Engineer: How does a small helical protein grip a surface where greasy side chains lie among charges of both signs? This site on a bacterial Uma2 family endonuclease spans a helix, several strands and their loops, mixing leucines and isoleucines with arginines and acids.

The target is: MAETQVEVKRMTLEEVKQLNPDEQPGELVRGVFVPMSRPTIKHGFVAAKVVFLLMRYLERNPIGQVICNDAGFVLEQQIGTLRGPDVSVILNERIPAEGLPDDWWEGAPDLAVEIVSRTQNAHELARKALDYLQAGTKMVWVVDPESKTVAVYTPPNQIRILCEDEVLDGGDVLPGFQIKVGDLFK

The starting 69-residue minibinder is: MTLKEIFEKQGLTGNDSAEKVAEKVAKELGSSKSALDFFEKNAEDVALFADEQGYSRDEYIQVIKLFKQ

In silico complex, binder last:
């Protein structure tokens, strides 16, 4: 009897922490390691623009910290879910007096930003956004450089798709943050 | 009502263009505005169905853009 098997690499959070992220980049999704390839230049360009616009806002409105470089957020401890959003914001009221840890964050960010790679389908991205919301993230931005759109996810399962000429609004998470979606891609 | 049921009633398949899908879904739901509201409030289910029909993310987004016109 031949066994047809797609290799599913199950790991614990501790096992993922032992990996070299430069050699084995990825996330943990309900105990399953999901490897990720290096991002493209366009992906990095858009990520840098997001970081810049958020940092510009936070310079004038110092309510939180911007994190990038796929820093790890532990969204679920028991089975294990570790996500590395392209960009994130943690509001200052959640940051302990000693500052940001030199470790993964235990919990969800207040804002998670995911920049679409060309291989992801709509359902994969929706599931990722809902994982953040279920773990307590207040808003998720799915930024798509190809279509030049931003999908904004808010609790409980609301989406708005914003086109190039529309305004991305930070809502209650980032009061007064407003940028034209097209500015993310130029 | 599910997007699957709308597809069945309108005779749509995964081979139909974004333009035809947008037209027929808006017709079934009464307007483009109602269709957009449906997509926005049922995001995961709609995205899953689109994936099952073989629509790319670009095609999914194009349907939404057509509702906004």
């Amino acid at each position: 009897m031949a066994e047809t098997q797609v290799e599913v690499k199950r790991m614990t959070l501790e096992e993922v922490k032992q990996l070299n992220p430069d050699e084995q980049p990825g996330e943990l999704v309900r105990g399953v390691f999901v490897p990720m390839s290096r991002p493209t230049i366009k992906h990095g360009f858009v990520a840098a623009k997001v970081v810049f616009l958020l940092m510009r806002y936070l310079e004038r409105n110092p309510i939180g910290q911007v994190i990038c470089n796929d820093a790890g957020f532990v969204l679920e401890q028991q089975i294990g879910t570790l996500r590395g959003p392209d960009v994130s914001v943690i509001l200052n009221e959640r940051i302990p007096a000693e500052g940001l840890p030199d470790d993964w964050w235990e919990g969800a960010p207040d804002l998670a930003v995911e920049i679409v790679s060309r291989t992801q389908n709509a359902h994969e991205l929706a599931r990722k956004a809902l994982d953040y919301l279920q773990a307590g993230t207040k808003m998720v931005w799915v930024v798509d450089p190809e279509s030049k759109t931003v999908a904004v996810y808010t609790p409980p399962n609301q989406i708005r798709i914003l086109c190039e000429d529309e305004v991305l609004d930070g809502g209650d998470v980032l009061p007064g943050f407003q940028i034209k979606v097209g500015d993310l891609f130029k | 009502m599910t997007l699957k049921e709308i597809f069945e009633k309108q005779g749509l398949t995964g081979n139909d263009s974004a333009e035809k899908v947008a037209e027929k879904v808006a017709k079934e739901l009464g307007s483009s505005k109602s269709a957009l509201d449906f997509f926005e409030k049922n995001a995961e289910d709609v995205a899953l169905f689109a994936d099952e029909q073989g629509y790319s993310r670009d095609e999914y987004i194009q349907v939404i853009k057509l509702f906004k016109q």

Analyst: Nothing here is measured in a lab: the structures are computed, and each effect is judged from a model's rating of the interface. Every target residue we discuss is numbered above 100, so lower numbers belong to the binder, which meets the site with its third, fourth and fifth helices. Each step is compared with the baseline, the best design so far.

Engineer: We begin with A47G+D51E, in the fourth helix. Ala47 rests against Ala122 and His123 of the target helix, and Asp51 hydrogen-bonds to Asn121. What happens?

Analyst: Predicted affinity decreases sharply, so the starting design stays the baseline. Glu51 keeps the hydrogen bond, but Gly47 only grazes its neighbours. Losing a methyl group and loosening the helix could explain it, though the longer acid may contribute.

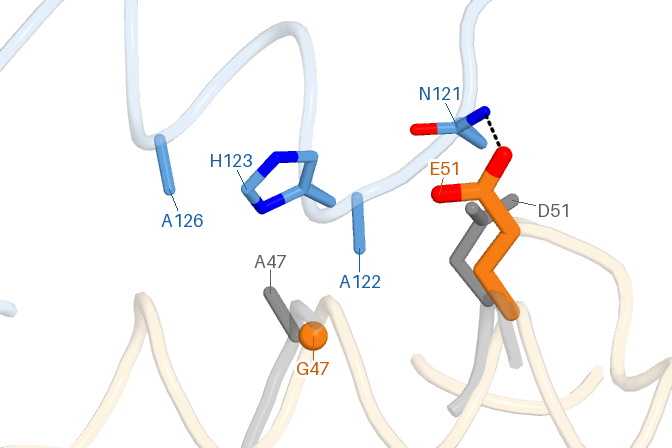
A47G+D51E near Asn121, Ala122 and His123, with old side chains gray, new ones orange and target residues blue. In every panel, a dashed line is a polar contact in that particular model; a bond that most other predictions lack is treated as absent in the text.

Engineer: What about E40D+A43G+K65I? Glu40 touches Ile159 and Arg160 and makes a backbone hydrogen bond with Ile159. Ala43 also meets Ile159, while Lys65 bonds to the Ser147 backbone and touches Cys163.

Analyst: Predicted affinity decreases. Asp40 gains a salt bridge to Arg160 and Gly43 a backbone bond to Asn157, but neither packs against Ile159, and Ile65 loses the Ser147 bond. New polar links apparently fail to repay those losses.

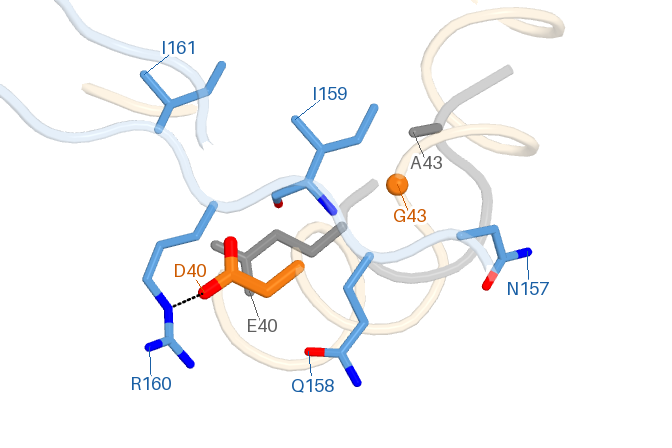
E40D+A43G beside the target stretch from Asn157 to Ile161.

Engineer: E40N+A47R changes the residues lying against Ile159 and against Ala122 and His123.

Analyst: There is a large decrease in predicted affinity, and the model finds no reliable placement for the binder. Arginine may be too big for the alanine's space, but there are no trustworthy contacts to check that against.

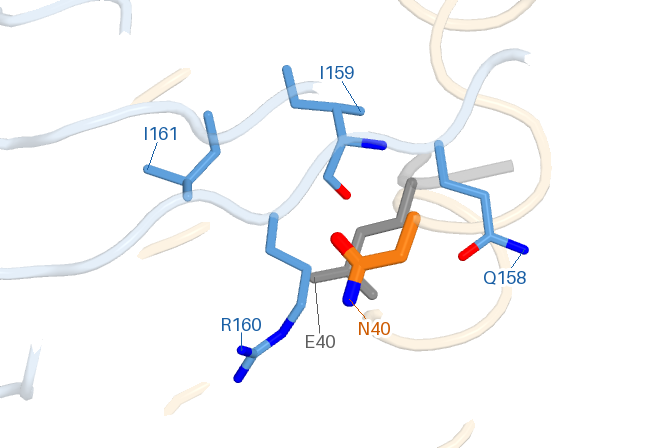
E40N with target residues Gln158 to Ile161.

Engineer: And E40L+A43I, where both old residues touch Ile159?

Analyst: Predicted affinity is about unchanged, and the baseline stands. Leu40 meets Ile159 and Ile161, and Ile43 meets Ala126 and Ile159. The added nonpolar contact may just offset the backbone bond that position 40 loses.

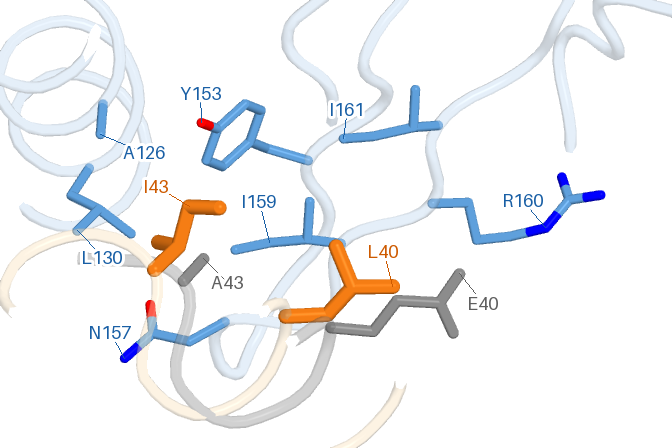
E40L+A43I among Ala126, Tyr153, Ile159 and Ile161.

Engineer: Next is E40Q+L48E+D58Y. Besides Glu40 on the strand, this changes Leu48, which leans on His123, and Asp58, which sits near the like-charged Asp144.

Analyst: Here predicted affinity decreases. Gln40 lacks the backbone bond, Glu48 still touches His123, and Tyr58 finds no lasting partner. Any relief from removing the repulsion seems outweighed, though no single swap can be blamed.

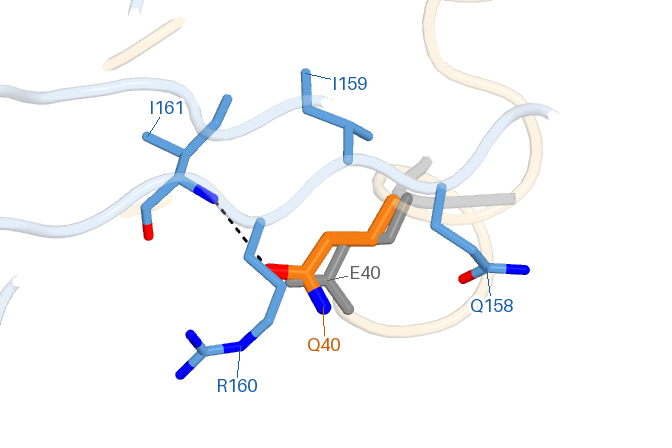
E40Q next to Ile159 and Arg160.

Engineer: How does E40W+E44D+K65W fare? Glu40 and Lys65 hold the Ile159 and Ser147 backbones. Glu44 bonds to His123, pairs with Arg127 and touches Leu130.

Analyst: Predicted affinity decreases steeply, with no credible docked arrangement. Two bulky rings and a shortened acid disturb three contact points at once, so the cause stays open.

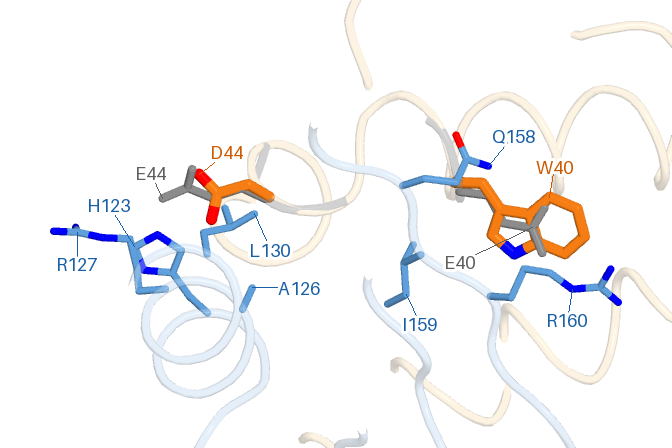
E40W+E44D laid onto the earlier design's pose, near His123, Arg127 and Ile159.

Engineer: Consider R57Y+D58Q, in the fifth helix. Arg57 lies against Val116 and Leu125 and forms a salt bridge with Asp144, the acid close to Asp58.

Analyst: Predicted affinity increases, and this becomes the baseline. Tyr57 spreads over Val116, Asn121, Ala122, Leu125 and Asp144, while Gln58 hydrogen-bonds to Asp144 and touches Glu146. The ring probably suits this partly greasy patch, and the amide turns a repulsion into a bond. The pair shares the credit.

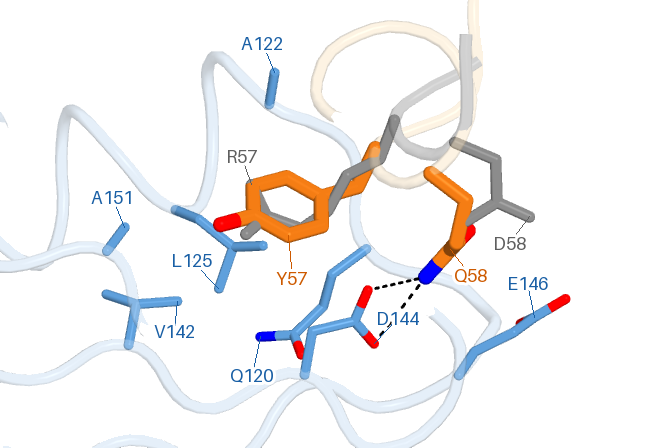
R57Y+D58Q facing Ala122, Leu125, Asp144 and Glu146.

Engineer: From there, E44S+Y57V? Glu44 pairs with Arg127 and touches Leu130, and Tyr57 covers the patch around Leu125.

Analyst: The decrease in predicted affinity is large, and the binder has no dependable position. Valine plausibly cannot span what the ring covers, although the serine also gives up a salt bridge.

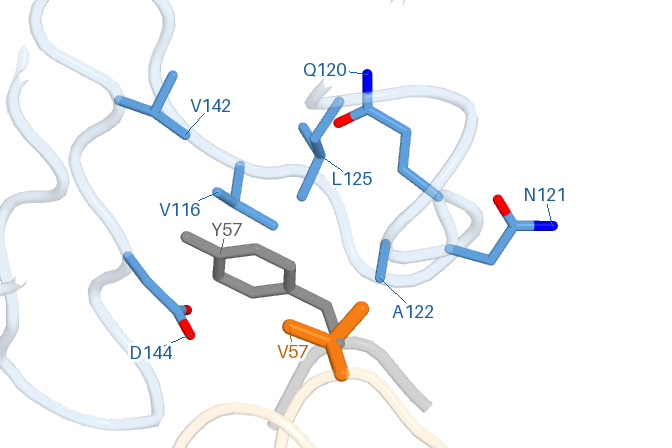
Y57V with Val116, Ala122, Leu125 and Asp144.

Engineer: Take K41N+A43P. Lys41 only brushes Gln158, and Ala43 sits against Ile159.

Analyst: Predicted affinity increases, so both swaps join the baseline. Asn41 hydrogen-bonds to Gln158, and Pro43 nestles against Tyr153, Asn157 and Ile159. Proline is often tolerated at the start of a helix, as here, and its compact ring seems to fit this corner. The Lys65 bond to Ser147 disappears, so it looks dispensable.

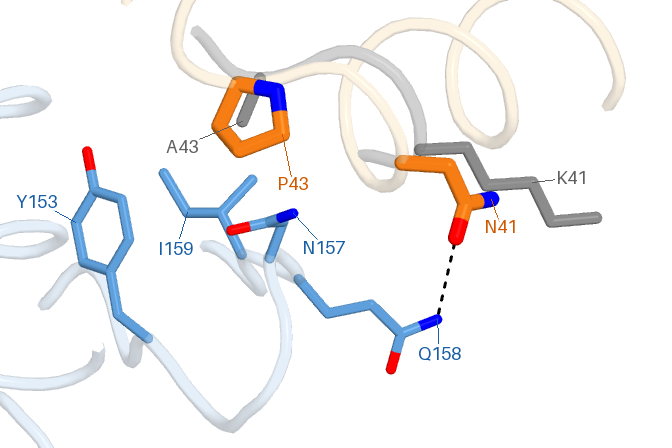
K41N+A43P beside Tyr153, Asn157, Gln158 and Ile159.

Engineer: Then L48N+K65F+K68Y. Leu48 touches His123, Lys65 and Lys68 touch Cys163, and Lys68 also bonds to the Ile161 backbone and pairs with Glu166.

Analyst: Predicted affinity decreases greatly, and the binder shifts. Phe65 lands around Leu130 and Tyr153, Tyr68 bonds to Arg127, and Asn48 has no stable contact. The rings find a different surface, apparently at the cost of the original register, which Lys68 may help set.

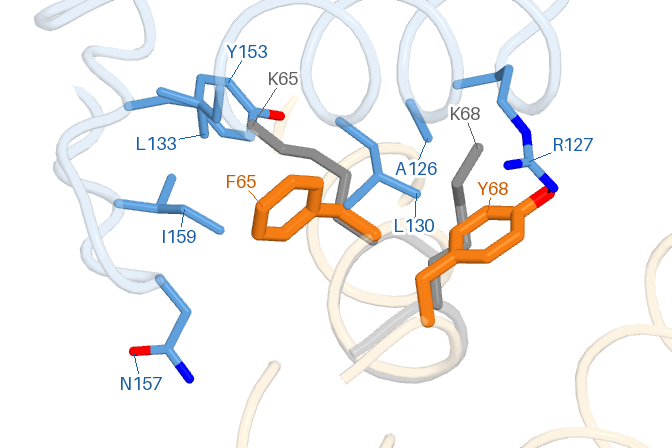
K65F+K68Y near Arg127, Leu130 and Tyr153, with the old binder laid onto the new pose.

Engineer: What of F39V+E44A? Phe39 skims Ile159, while Glu44 has its His123 bond, Arg127 salt bridge and Leu130 contact.

Analyst: Predicted affinity holds about level, and the baseline is kept. Val39 still skims Ile159, and Ala44 merely grazes Leu130. So Glu44's polar links appear optional, perhaps because water competes for them. That casts more suspicion on Y57V in the earlier pair, though serine is not alanine.

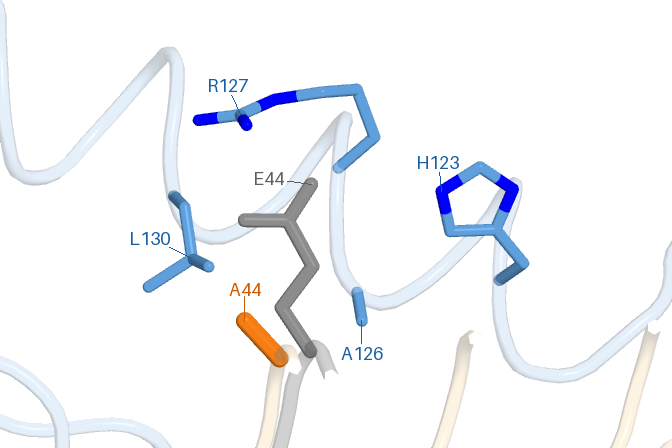
E44A opposite His123, Arg127 and Leu130.

Engineer: Now E40I+Q58E. Glu40 has its backbone bond to Ile159, and Gln58 its bond to Asp144.

Analyst: This time predicted affinity decreases. Ile40 makes only glancing contact, and Glu58 puts a negative charge by Asp144 in place of the hydrogen bond. Either change could be costly.

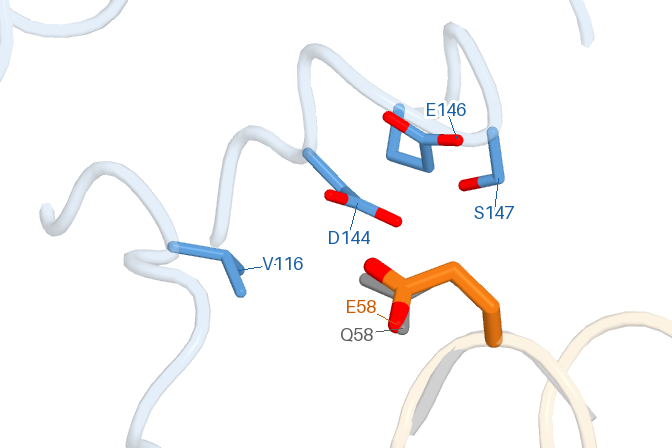
Q58E near Asp144 and Glu146.

Engineer: And E40K+Y60W, with Glu40 against Ile159 and Tyr60 against Ala122?

Analyst: The pair decreases predicted affinity. Lys40 keeps the backbone bond but lies against Gln158, and Trp60 has no consistent target contact. Lost packing on Ala122 may matter, as may a positive charge near Arg160.

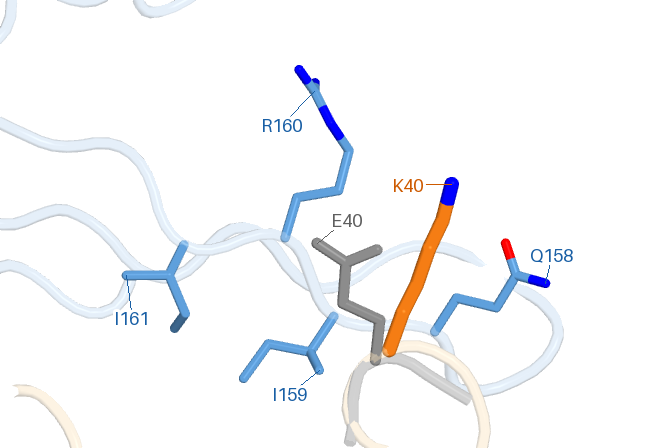
E40K alongside Gln158, Ile159 and Arg160.

Engineer: A18P+D37S+D45E involves the second, third and fourth helices, at residues with no sustained target contact. What follows?

Analyst: Predicted affinity increases, and all three enter the baseline. The new residues make no sustained contact either, so the interface contacts do not explain it. An effect on the binder's own fold is possible, but that is a guess.

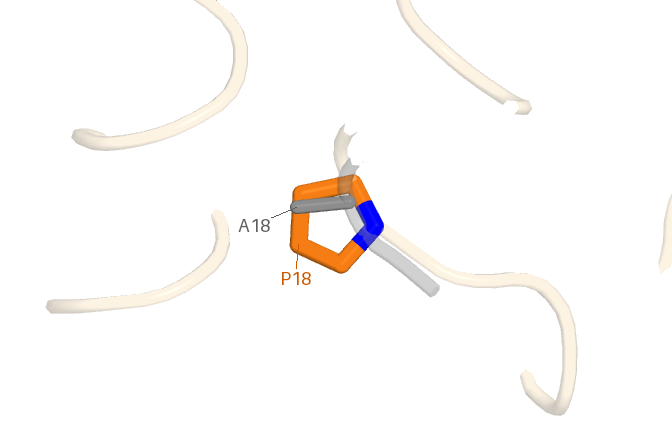
A18P, with no target residue close enough to be drawn.

Engineer: How about P43A+Q58D? It restores the starting residues where proline meets Tyr153, Asn157 and Ile159 and glutamine bonds to Asp144.

Analyst: Predicted affinity decreases. Ala43 reaches only Ile159, and Asp58 faces the like charges of Asp144 and Glu146. This fits the idea that the proline and the neutral amide help, without separating them.

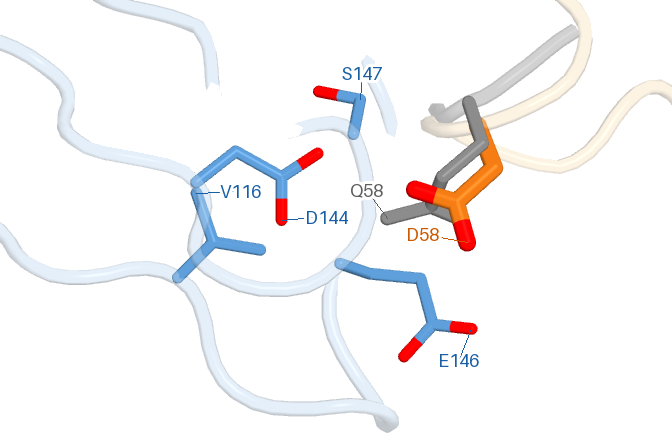
Q58D facing Asp144 and Glu146.

Engineer: Next comes E40D+L48F, at the contacts with Ile159 and His123.

Analyst: The result is a decrease in predicted affinity. Both new residues keep those partners, and the backbone bond survives. Elsewhere, Glu44 stops packing on His123 and Ile61 on Thr149, suggesting a subtly poorer fit, but the contacts give no clear cause.

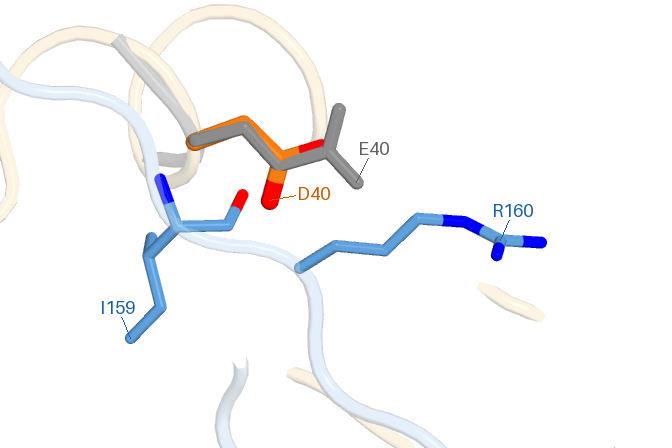
E40D by Ile159 and Arg160.

Engineer: What does D51S+I61Q do? Asp51 hydrogen-bonds to Asn121, and Ile61 packs against Thr149 and Ile161.

Analyst: Predicted affinity decreases by a wide margin. Ser51 bonds to the His123 backbone instead, and Gln61 bonds to Thr149 while still touching Ile161. Hydrogen bonds remain plentiful, but losing the Asn121 link and placing an amide against a greasy side chain could both hurt.

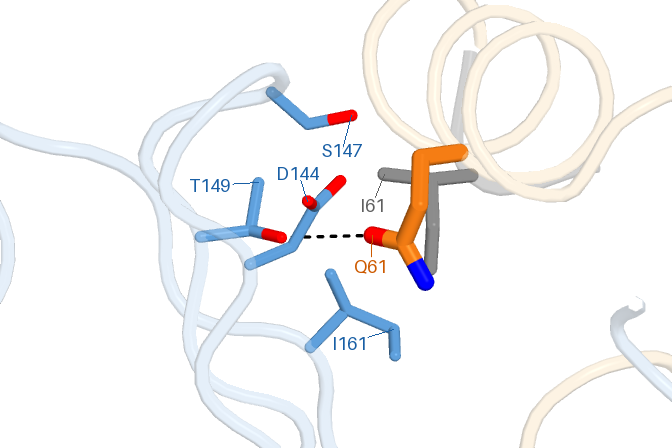
I61Q among Ser147, Thr149 and Ile161.

Engineer: And E40F+A47V? Glu40 holds Ile159, and Ala47 rests on Ala122.

Analyst: Predicted affinity decreases heavily. Phe40 covers Ile159 to Ile161 without the backbone bond, and Val47 touches Ala122, His123 and Ala126. Meanwhile Asn41 loses its Gln158 bond and Pro43 leaves Tyr153 and Asn157. The extra bulk probably pries that corner away.

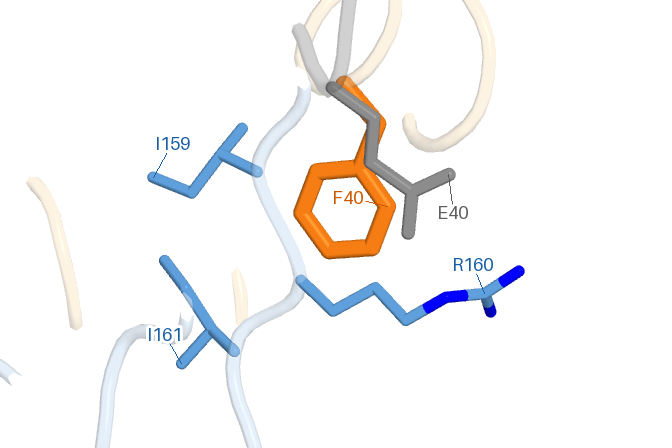
E40F against Ile159, Arg160 and Ile161.

Engineer: Which design comes out best overall?

Analyst: The one carrying R57Y+D58Q, K41N+A43P and A18P+D37S+D45E. Its predicted affinity is far above that of the starting design, and its interface is confidently modelled.

Its sequence is: MTLKEIFEKQGLTGNDSPEKVAEKVAKELGSSKSALSFFENNPEEVALFADEQGYSYQEYIQVIKLFKQ

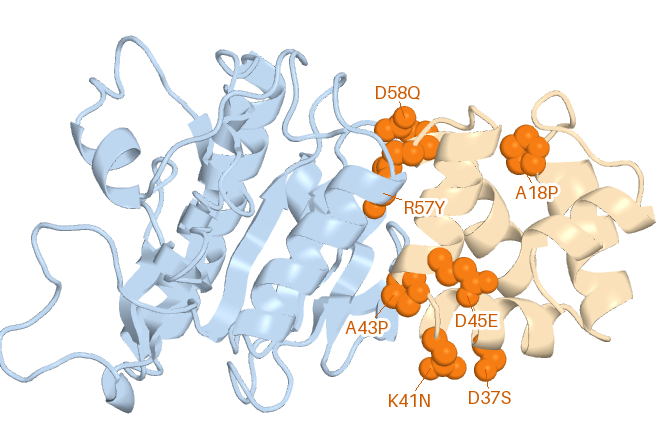
The final complex, with the target pale blue, the binder pale orange and side chains that differ from the start as orange spheres.

Engineer: So what does this target want from a binder?

Analyst: The swaps all come in groups, so claims about single positions are inferences. The predictions favor an aromatic ring at 57 over Val116, Ala122 and Leu125, with a neutral hydrogen-bonding amide at 58 beside Asp144. Along the target strand, they favor Glu40 with its backbone bonded to Ile159, Asn41 reaching Gln158, a compact Pro43 against Tyr153, and nonpolar Ile61 and Ile64 on Ile161. Lys68 ties that end to the Ile161 backbone and Glu166.

Facing the target helix, they favor a small Ala47, Leu48 on His123, Tyr60 on Ala122 and Asp51 bonded to Asn121. Position 44 looks more forgiving, since alanine is tolerated there. They argue against acids at 58, glycine or larger residues at 47, a polar residue at 61, and big rings at 40 or 65. Added contacts look useful only when the rest of the interface stays seated.